# Designing a nanobody against a DUF1273 family protein

The target is a DUF1273 family protein from Rikenellaceae.

Target sequence: MRNDLQTSVAFTGHRAMSYAAGDSAEALRLRLDATLRDLYARGARCFYSGMAEGFDLIAARAVLDLQRQYSDVQLIAAVPFRGHGRSFSAVVQRDYEQILRSANRVEVLAEEYSRECFLRRDDYMVERAATVVAWFDGRAGGTAYTVARARALGREVINLYRDGQMELF

Starting nanobody, numbered sequentially: QVQLVESGGGLVQAGGTLKLSCAASGSISSFDFMAWYRQAPGKQRELVASISSLGSTVYADSVKGRFTISKDNAENTLYLRMNSLKPEDTAVYYCKAVRLGDSGIYDYWGQGTQVTVSS

This is the structural model for those sequences.
Amino acid sequence: MRNDLQTSVAFTGHRAMSYAAGDSAEALRLRLDATLRDLYARGARCFYSGMAEGFDLIAARAVLDLQRQYSDVQLIAAVPFRGHGRSFSAVVQRDYEQILRSANRVEVLAEEYSRECFLRRDDYMVERAATVVAWFDGRAGGTAYTVARARALGREVINLYRDGQMELF
Amino acid sequence: QVQLVESGGGLVQAGGTLKLSCAASGSISSFDFMAWYRQAPGKQRELVASISSLGSTVYADSVKGRFTISKDNAENTLYLRMNSLKPEDTAVYYCKAVRLGDSGIYDYWGQGTQVTVSS
């Protein structure tokens, strides 16, 4: 299993996609697509999604779209436990399963659900990526944990939450 | 007020071993993760090693294979075992603990302990 930290990206974001005034799902996708193209130009090739409902699935889909342009892009699905996604709505489940079938690797991190499985999945991804692309509004929870850990580890954190001011880099 | 106190630093010959300790005034199981950082003269503070509440560890490339981070929840102490020390490891070593709370991220730092590695 090869893991080149410097060319790997991990995603973290909220499950509920509540957009600030003046933002939207379409605007987020434009910012995400631009960010992924920039990261690719800088050498990024491996992209980890935690496969949670919300931002993780949006990001995974965006990586698969990028892969259609650049065949050396790899999506790695970090699945917290076997059977994850079963409780999603039927529409989301279909999308989830299609993404898993298209991923270059599927890493099932536990055979059964536990209270710690999501935190272990987050640790797994942050350990393996020099860059974290986030959709984070500051609320407490798993996204806050992942962002805090990434910053402490010296990872680059690119937060896409807001009206697109992140593109000034 | 959570206090972090480092100990175990000192002067050691190249190739030697030291074990740093960071004693917490409260339970370390309440932290989401802990870490060791170091700062050499004229350089920026850099990560050495980190350990999550679930035991996941990350090391700086410069110390992989030589240093080991660990913690003891019962003793409320974070450790850094440093083997095969080099003069380049000379720095002040700082303990950090991070707790996520309702109103933000809380960082706690120790005062630092000097490690000096002579050739």
């Amino acid at each position: 299993m090869r893991n080149d930290l410097q060319t790997s990206v991990a995603f973290t974001g909220h499950r509920a996609m509540s957009y600030a005034a003046g933002d939207s799902a379409e605007a987020l996708r434009l910012r995400l697509d631009a960010t992924l193209r920039d990261l690719y130009a800088r050498g990024a090739r491996c992209f980890y999604s935690g496969m949670a409902e919300g931002f993780d699935l949006i990001a995974a889909r965006a990586v698969l779209d990028l892969q259609r342009q650049y065949s050396d892009v790899q999506l790695i699905a970090a699945v917290p436990f076997r059977g994850h996604g079963r409780s999603f709505s039927a529409v989301v489940q279909r999308d989830y399963e299609q993404i898993l079938r298209s991923a270059n690797r599927v890493e099932v991190l536990a055979e059964e659900y536990s209270r710690e499985c999501f935190l272990r999945r987050d640790d797994y991804m942050v350990e393996r990526a020099a860059t974290v692309v986030a959709w984070f509004d500051g609320r407490a929870g798993g996204t806050a944990y992942t962002v805090a850990r990434a910053r402490a580890l010296g990872r680059e954190v690119i937060n896409l939450y807001r009206d697109g001011q992140m593109e000034l880099f | 007020q959570v206090q972090l106190v480092e100990s175990g630093g000192g002067l050691v010959q190249a190739g030697g071993t030291l074990k740093l300790s960071c004693a917490a005034s409260g339970s370390i199981s309440s932290f989401d993760f802990m870490a060791w950082y170091r700062q050499a003269p004229g350089k920026q503070r850099e990560l050495v090693a980190s350990i999550s509440s679930l035991g996941s560890t990350v090391y700086a490339d410069s110390v992989k294979g030589r240093f080991t981070i660990s913690k003891d929840n019962a003793e409320n102490t974070l450790y850094l075992r440093m083997n095969s020390l080099k003069p380049e490891d000379t720095a002040v070593y700082y303990c950090k603990a991070v707790r996520l709370g309702d109103s933000g991220i809380y960082d706690y730092w120790g005062q630092g302990t000097q490690v000096t590695v002579s050739s």

All structures and binding effects here are computed predictions, not measurements.

## 1. Candidate at positions 50 and 53

Tyrosine in place of Ser50 and methionine in place of Ser53, both in the binder's CDR2, are predicted to weaken binding greatly. Ser50 hydrogen-bonds to the target's Arg149, while Ser53 only grazes target Leu119. The variant has no reliable modeled pose. Tyrosine may be too large for a site suited to serine, but the two effects cannot be separated. The starting design remains the running best.

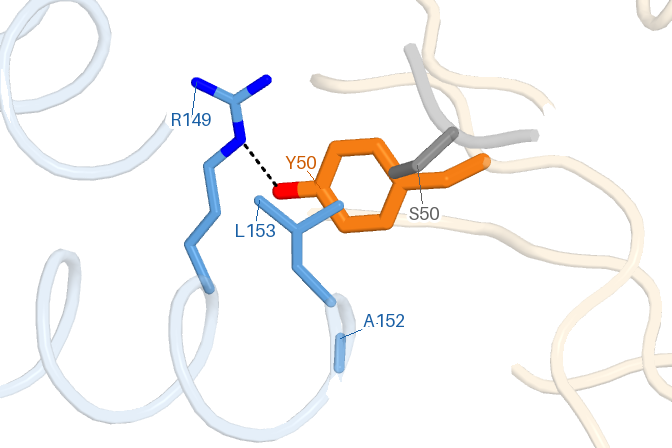
Tyrosine in place of Ser50 near target Arg149, Ala152 and Leu153, with the old side chain gray, the new one orange and target residues blue. Here and below, any dashes link polar atoms that lie close in one sampled model; the discussion ignores those that don't recur across predictions.

## 2. Candidate at position 98

With isoleucine in place of Val98 in CDR3, the predicted grip on the target is tighter than before. Valine makes no lasting contact, whereas isoleucine rests against target Ala148, Arg151 and Ala152. Its extra carbon probably lets it reach the helix surface that the small alanines leave open.

Elsewhere, binder Tyr37 and Lys96 gain hydrogen bonds to the backbone of target Gly154 and Arg151, respectively, and Ser52 settles against Arg149. Binder Asp32 loses its packing with Tyr145, as does Ser56 with Asp123. This candidate becomes the running best.

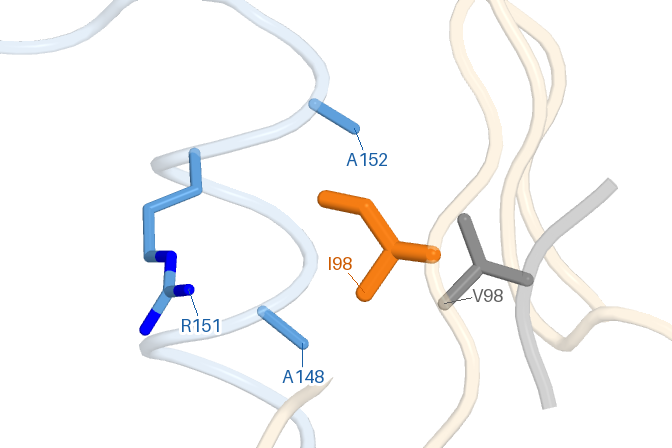
Isoleucine in place of Val98, with target Ala148, Arg151 and Ala152.

## 3. Candidate at positions 33 and 58

The binder receives methionine in place of Phe33 in CDR1 and glutamine in place of Val58 in CDR2. The predicted outcome is a steep decline in binding. Phe33 covers target Tyr145, Ala148, Arg149 and Ala152, and Val58 lies against target Glu127 and Leu153. No dependable pose emerges for the variant. Giving up a flat ring or a compact nonpolar group could each be costly, and both mutations are dropped.

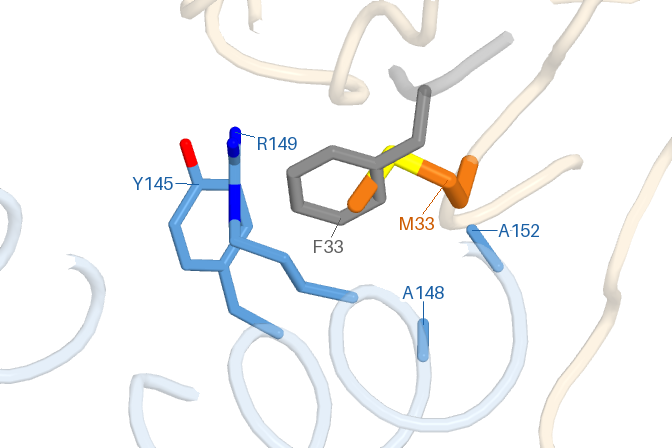
Methionine in place of Phe33, with target Tyr145, Ala148, Arg149 and Ala152.

## 4. Candidate at positions 53 and 99

With isoleucine in place of Ser53 and leucine in place of Arg99, the interface is expected to be neither stronger nor weaker. In the running best, Ser53 hydrogen-bonds to target Tyr145. Isoleucine substitutes nonpolar contact with the same residue, perhaps an even trade. Position 99, in CDR3, has no persistent target contact with either side chain. Neither mutation is kept.

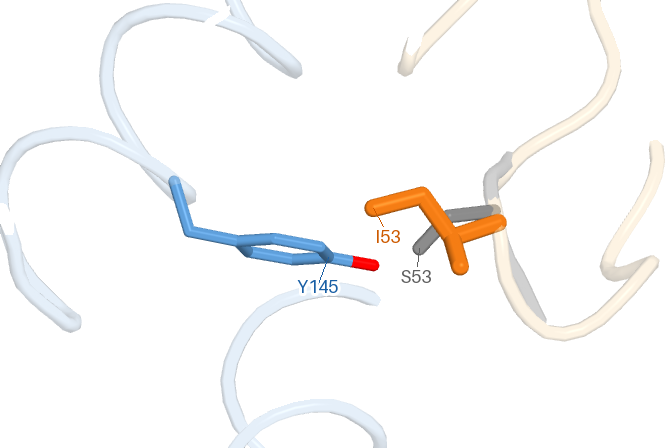
Isoleucine in place of Ser53, beside target Tyr145.

## 5. Candidate at positions 52 and 54

Relative to the running best, tyrosine in place of Ser52 and phenylalanine in place of Leu54 make the predicted interaction much weaker. Ser52 hydrogen-bonds to target Asp123 and touches Arg149, while Leu54 nestles against target Glu116, Leu119 and Arg120. The variant cannot be placed with confidence. The rings may crowd a close-fitting part of CDR2, though either could be responsible. Both are discarded.

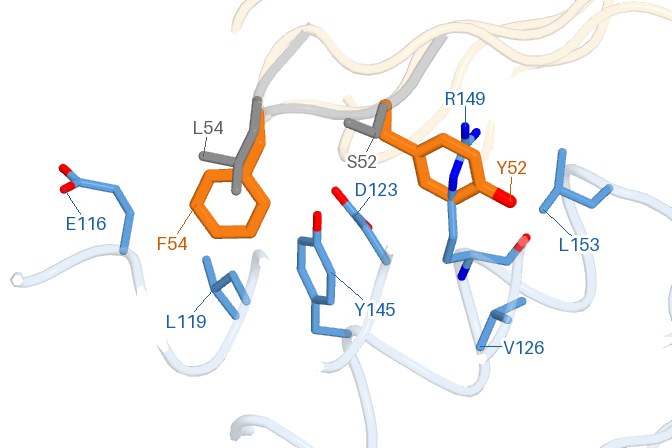
Tyrosine in place of Ser52 and phenylalanine in place of Leu54, overlaid on the earlier pose near target Glu116, Leu119, Asp123 and Arg149.

## 6. Candidate at position 107

Alanine in place of Asp107 in CDR3 sharply weakens predicted binding. Aspartate forms a salt bridge with target Arg151, whereas the short, uncharged alanine makes no stable contact. Binder Ser50 also loses its hydrogen bond to Arg149, and Ser52 loses its contacts with Asp123 and Arg149. The salt bridge may therefore help seat the whole nanobody. Asp107 stays.

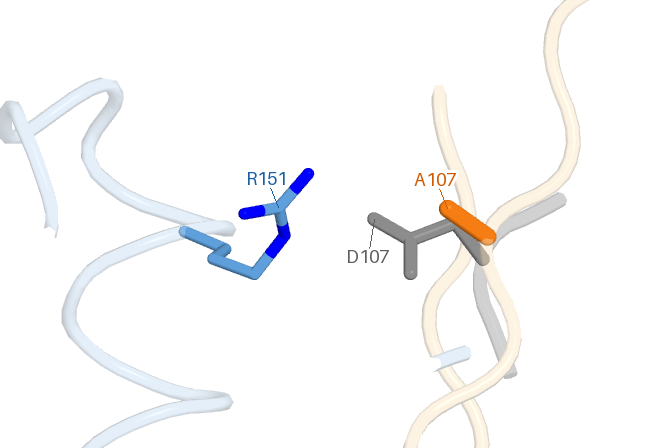
Alanine in place of Asp107, with target Arg151.

## 7. Candidate at positions 54 and 107

With glycine in place of Leu54 and asparagine in place of Asp107, the modeled grip is far looser than before, and the pose is uncertain. Glycine removes the side chain that meets target Glu116, Leu119 and Arg120. Asparagine keeps aspartate's shape but lacks the charge that pairs with Arg151. The result fits a need for that charge without isolating it, and the running best is unchanged.

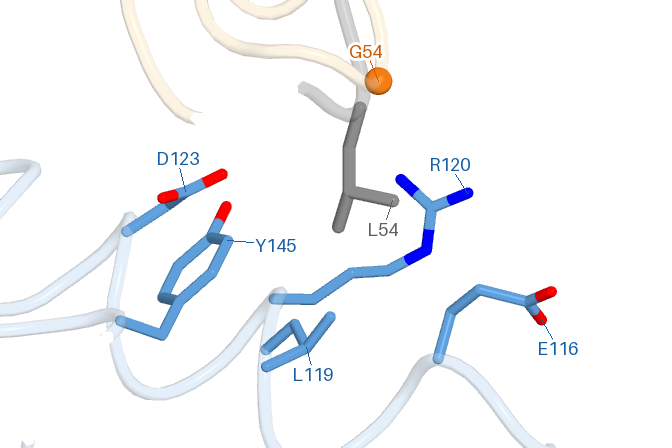
Glycine in place of Leu54, overlaid on the earlier pose near target Glu116, Leu119 and Arg120.

## 8. Candidate at positions 34 and 103

The binder takes valine in place of Met34 in CDR1 and glycine in place of Ser103 in CDR3. The predicted outcome is an improvement in binding. Position 34 has no consistent target contact before or after. Ser103's faint contact with target Gly138 disappears, and binder Leu100 stops packing against Tyr145. These contacts do not explain the gain, which might arise from loop shape. Both mutations enter the running best.

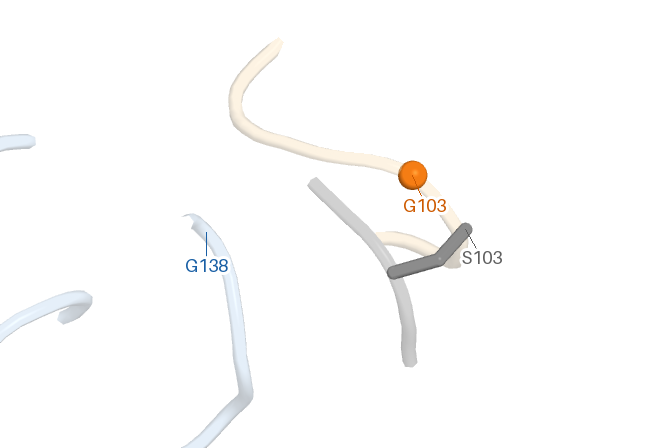
Glycine in place of Ser103, near target Gly138.

## 9. Candidate at position 96

With glutamate in place of Lys96 in CDR3, the interface is predicted to become much weaker. Lysine donates a hydrogen bond to the backbone of target Arg151, near the end of a helix, and the variant has no convincing pose. Glutamate cannot ordinarily donate that bond, and exposed carbonyl oxygens at a helix end would likely repel its negative charge. Lys96 is retained.

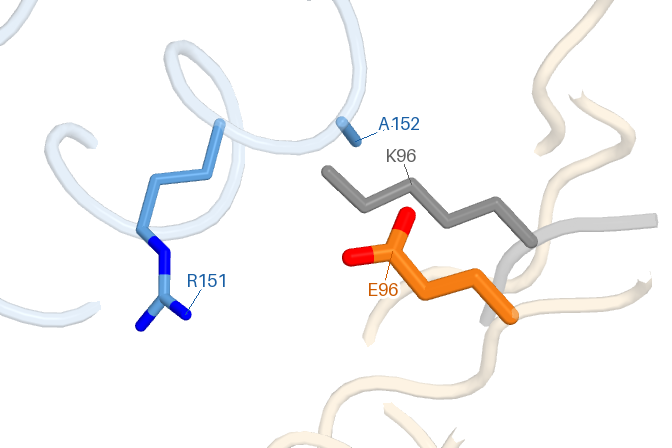
Glutamate in place of Lys96, with target Arg151 and Ala152.

## 10. Candidate revisiting positions 53 and 99

Relative to the running best, phenylalanine in place of Ser53 and leucine in place of Arg99 make the predicted interaction stronger. Ser53 now only brushes target Tyr145, whereas phenylalanine packs against both Tyr145 and Leu119. Position 99 still has no regular contact.

Candidate 4 also carries Leu99, without a gain, and its isoleucine reaches only Tyr145. This suggests that the ring helps by spanning the two target residues, although the candidates also differ at positions 34 and 103. Both mutations are carried forward.

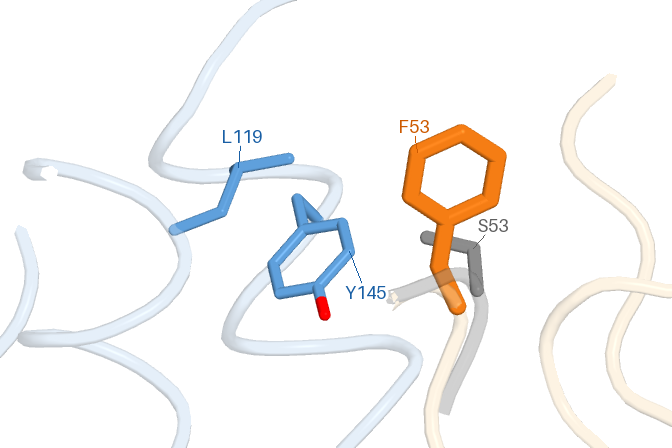
Phenylalanine in place of Ser53, with target Leu119 and Tyr145.

## 11. Candidate at positions 34 and 105

Methionine in place of Val34 and tyrosine in place of Ile105 in CDR3 greatly weaken predicted binding. Val34 lightly touches target Arg149 and Ala152 in the running best, while methionine holds no contact. Tyrosine keeps isoleucine's packing with target Phe136, Val147 and Arg151 and adds a hydrogen bond to Arg151. Binder Phe33 gains contact with Ala152, but Phe53 loses Leu119.

An added hydrogen bond thus guarantees nothing. Tyrosine's bulk may shift the binder, or restoring methionine may undo an earlier gain. Neither mutation is adopted.

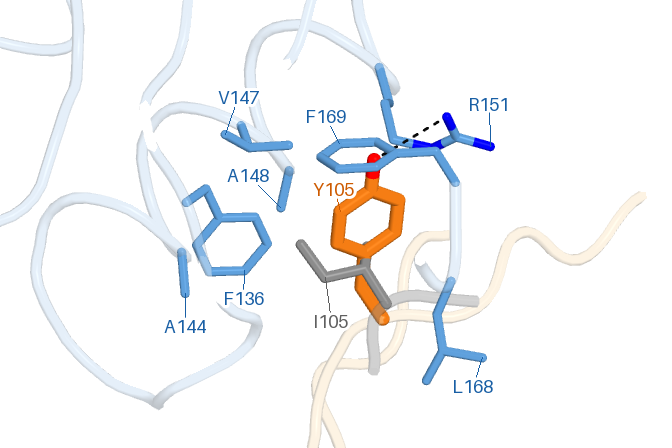
Tyrosine in place of Ile105, with target Phe136, Val147 and Arg151.

## 12. Candidate at positions 54 and 105

With aspartate in place of Leu54 and glutamate in place of Ile105, the expected grip is far looser than before, with no trustworthy pose. Both mutations put charge where a nonpolar side chain packs: Leu54 against target Glu116, Leu119 and Arg120, and Ile105 against Phe136, Val147 and Arg151. The nearby arginines apparently do not compensate, perhaps because burying a carboxylate is costly. The running best stands.

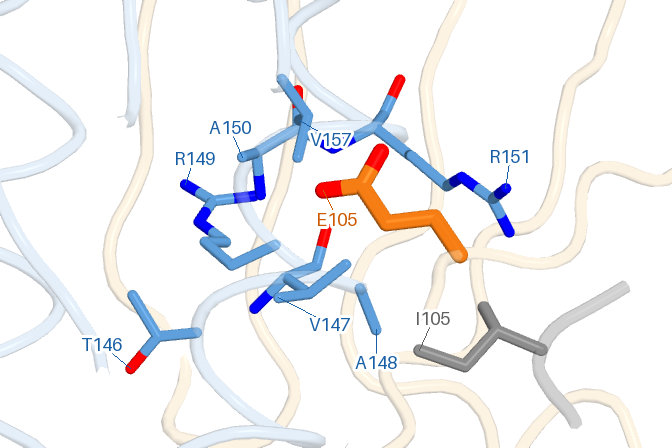
Glutamate in place of Ile105, overlaid on the earlier pose near target Val147, Ala148 and Arg151.

## 13. Candidate at positions 100 and 105

CDR3 receives isoleucine in place of Leu100 and methionine in place of Ile105. The predicted outcome is essentially no change in binding. Like leucine, Ile100 contacts target Ala144 and Ala148. Met105 keeps Phe136, Val147 and Arg151 and also reaches both alanines. These sites seem to tolerate similar nonpolar shapes, but the pair is not carried forward.

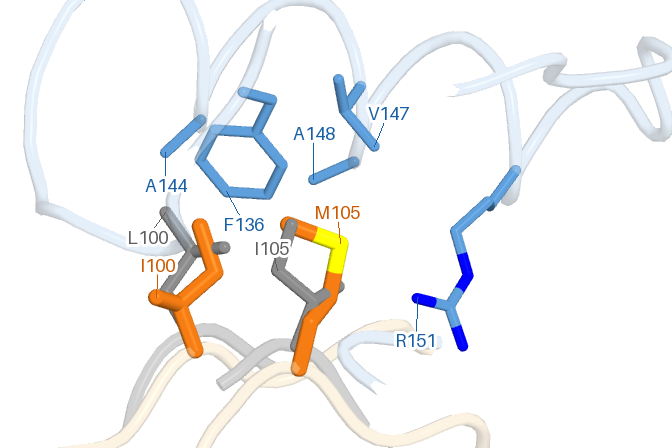
Isoleucine in place of Leu100 and methionine in place of Ile105, with target Phe136, Ala144, Val147, Ala148 and Arg151.

## 14. Candidate at position 105

With valine in place of Ile105, the modeled interface is about as strong as before. Valine still meets target Phe136, Val147 and Arg151, and binder Gly104 gains a backbone-to-backbone hydrogen bond with target Gly138. A slightly smaller nonpolar group appears sufficient but brings no advantage, so Ile105 remains.

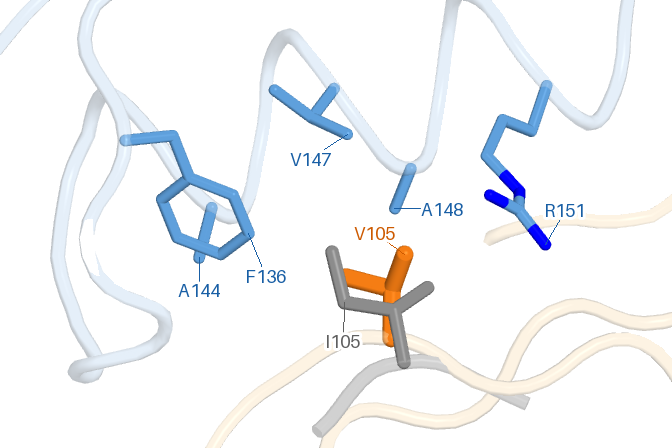
Valine in place of Ile105, with target Phe136, Val147 and Arg151.

## 15. Candidate at position 100

Relative to the running best, glutamine in place of Leu100 makes the predicted interaction much weaker. Leucine covers target Ala144 and Ala148, and the variant yields no reliable pose. Alanine's methyl group offers an amide no hydrogen-bonding partner, which may explain why isoleucine is tolerated here and glutamine is not. Leu100 stays.

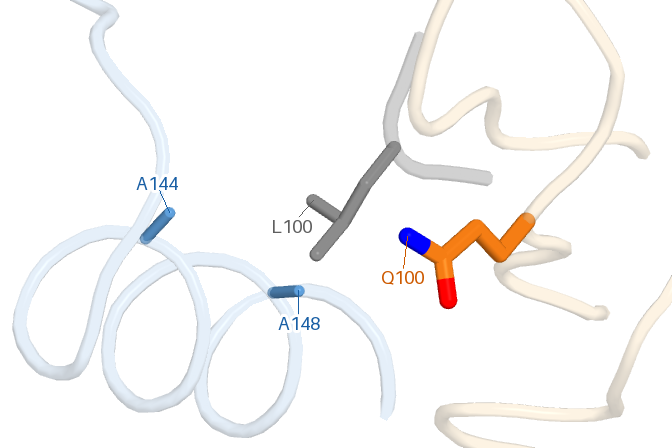
Glutamine in place of Leu100, overlaid on the earlier pose near target Ala144 and Ala148.

## The final design

Candidate 10 is the best overall, carrying Val34, Phe53, Ile98, Leu99 and Gly103. It has a confidently modeled interface and is predicted to bind far better than the starting nanobody.

Final sequence: QVQLVESGGGLVQAGGTLKLSCAASGSISSFDFVAWYRQAPGKQRELVASISFLGSTVYADSVKGRFTISKDNAENTLYLRMNSLKPEDTAVYYCKAILLGDGGIYDYWGQGTQVTVSS

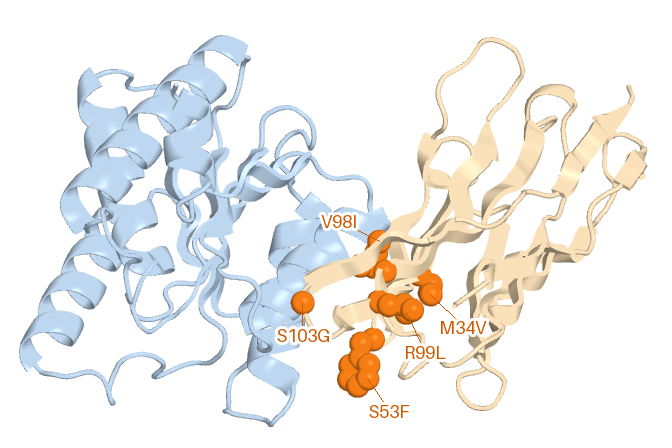
The final complex, with the target pale blue, the binder pale orange and side chains that differ from the start as orange spheres.

## What this target wants from a binder

The predictions favor nonpolar coverage of the target helix from Ala144 to Leu153, supplied by binder Phe33, Leu47, Val58, Ile98, Leu100 and Ile105. Isoleucine outperforms valine at 98, while 100 and 105 accept similar nonpolar residues. Binder Phe53 spans target Leu119 and Tyr145, and Leu54 packs around Leu119. Val34 and Gly103 are favored as a pair, for reasons that remain unclear.

The models also favor specific polar anchors: a negative charge at binder position 107 for the side chain of target Arg151, and lysine at 96 for its backbone. The binder's small Ser50, Ser52 and Ser56 hydrogen-bond to target Arg149, Asp123 and Glu127, and framework Tyr37 bonds to the backbone of Ala152 and Gly154.

The clearest changes to avoid are removing the charge at 107, reversing it at 96 and placing a polar amide at 100. With less certainty, because they come from paired mutations, the predictions also disfavor tyrosine at 50, 52 or 105, acidic residues at 54 or 105, and replacement of Phe33, Leu54 or Val58.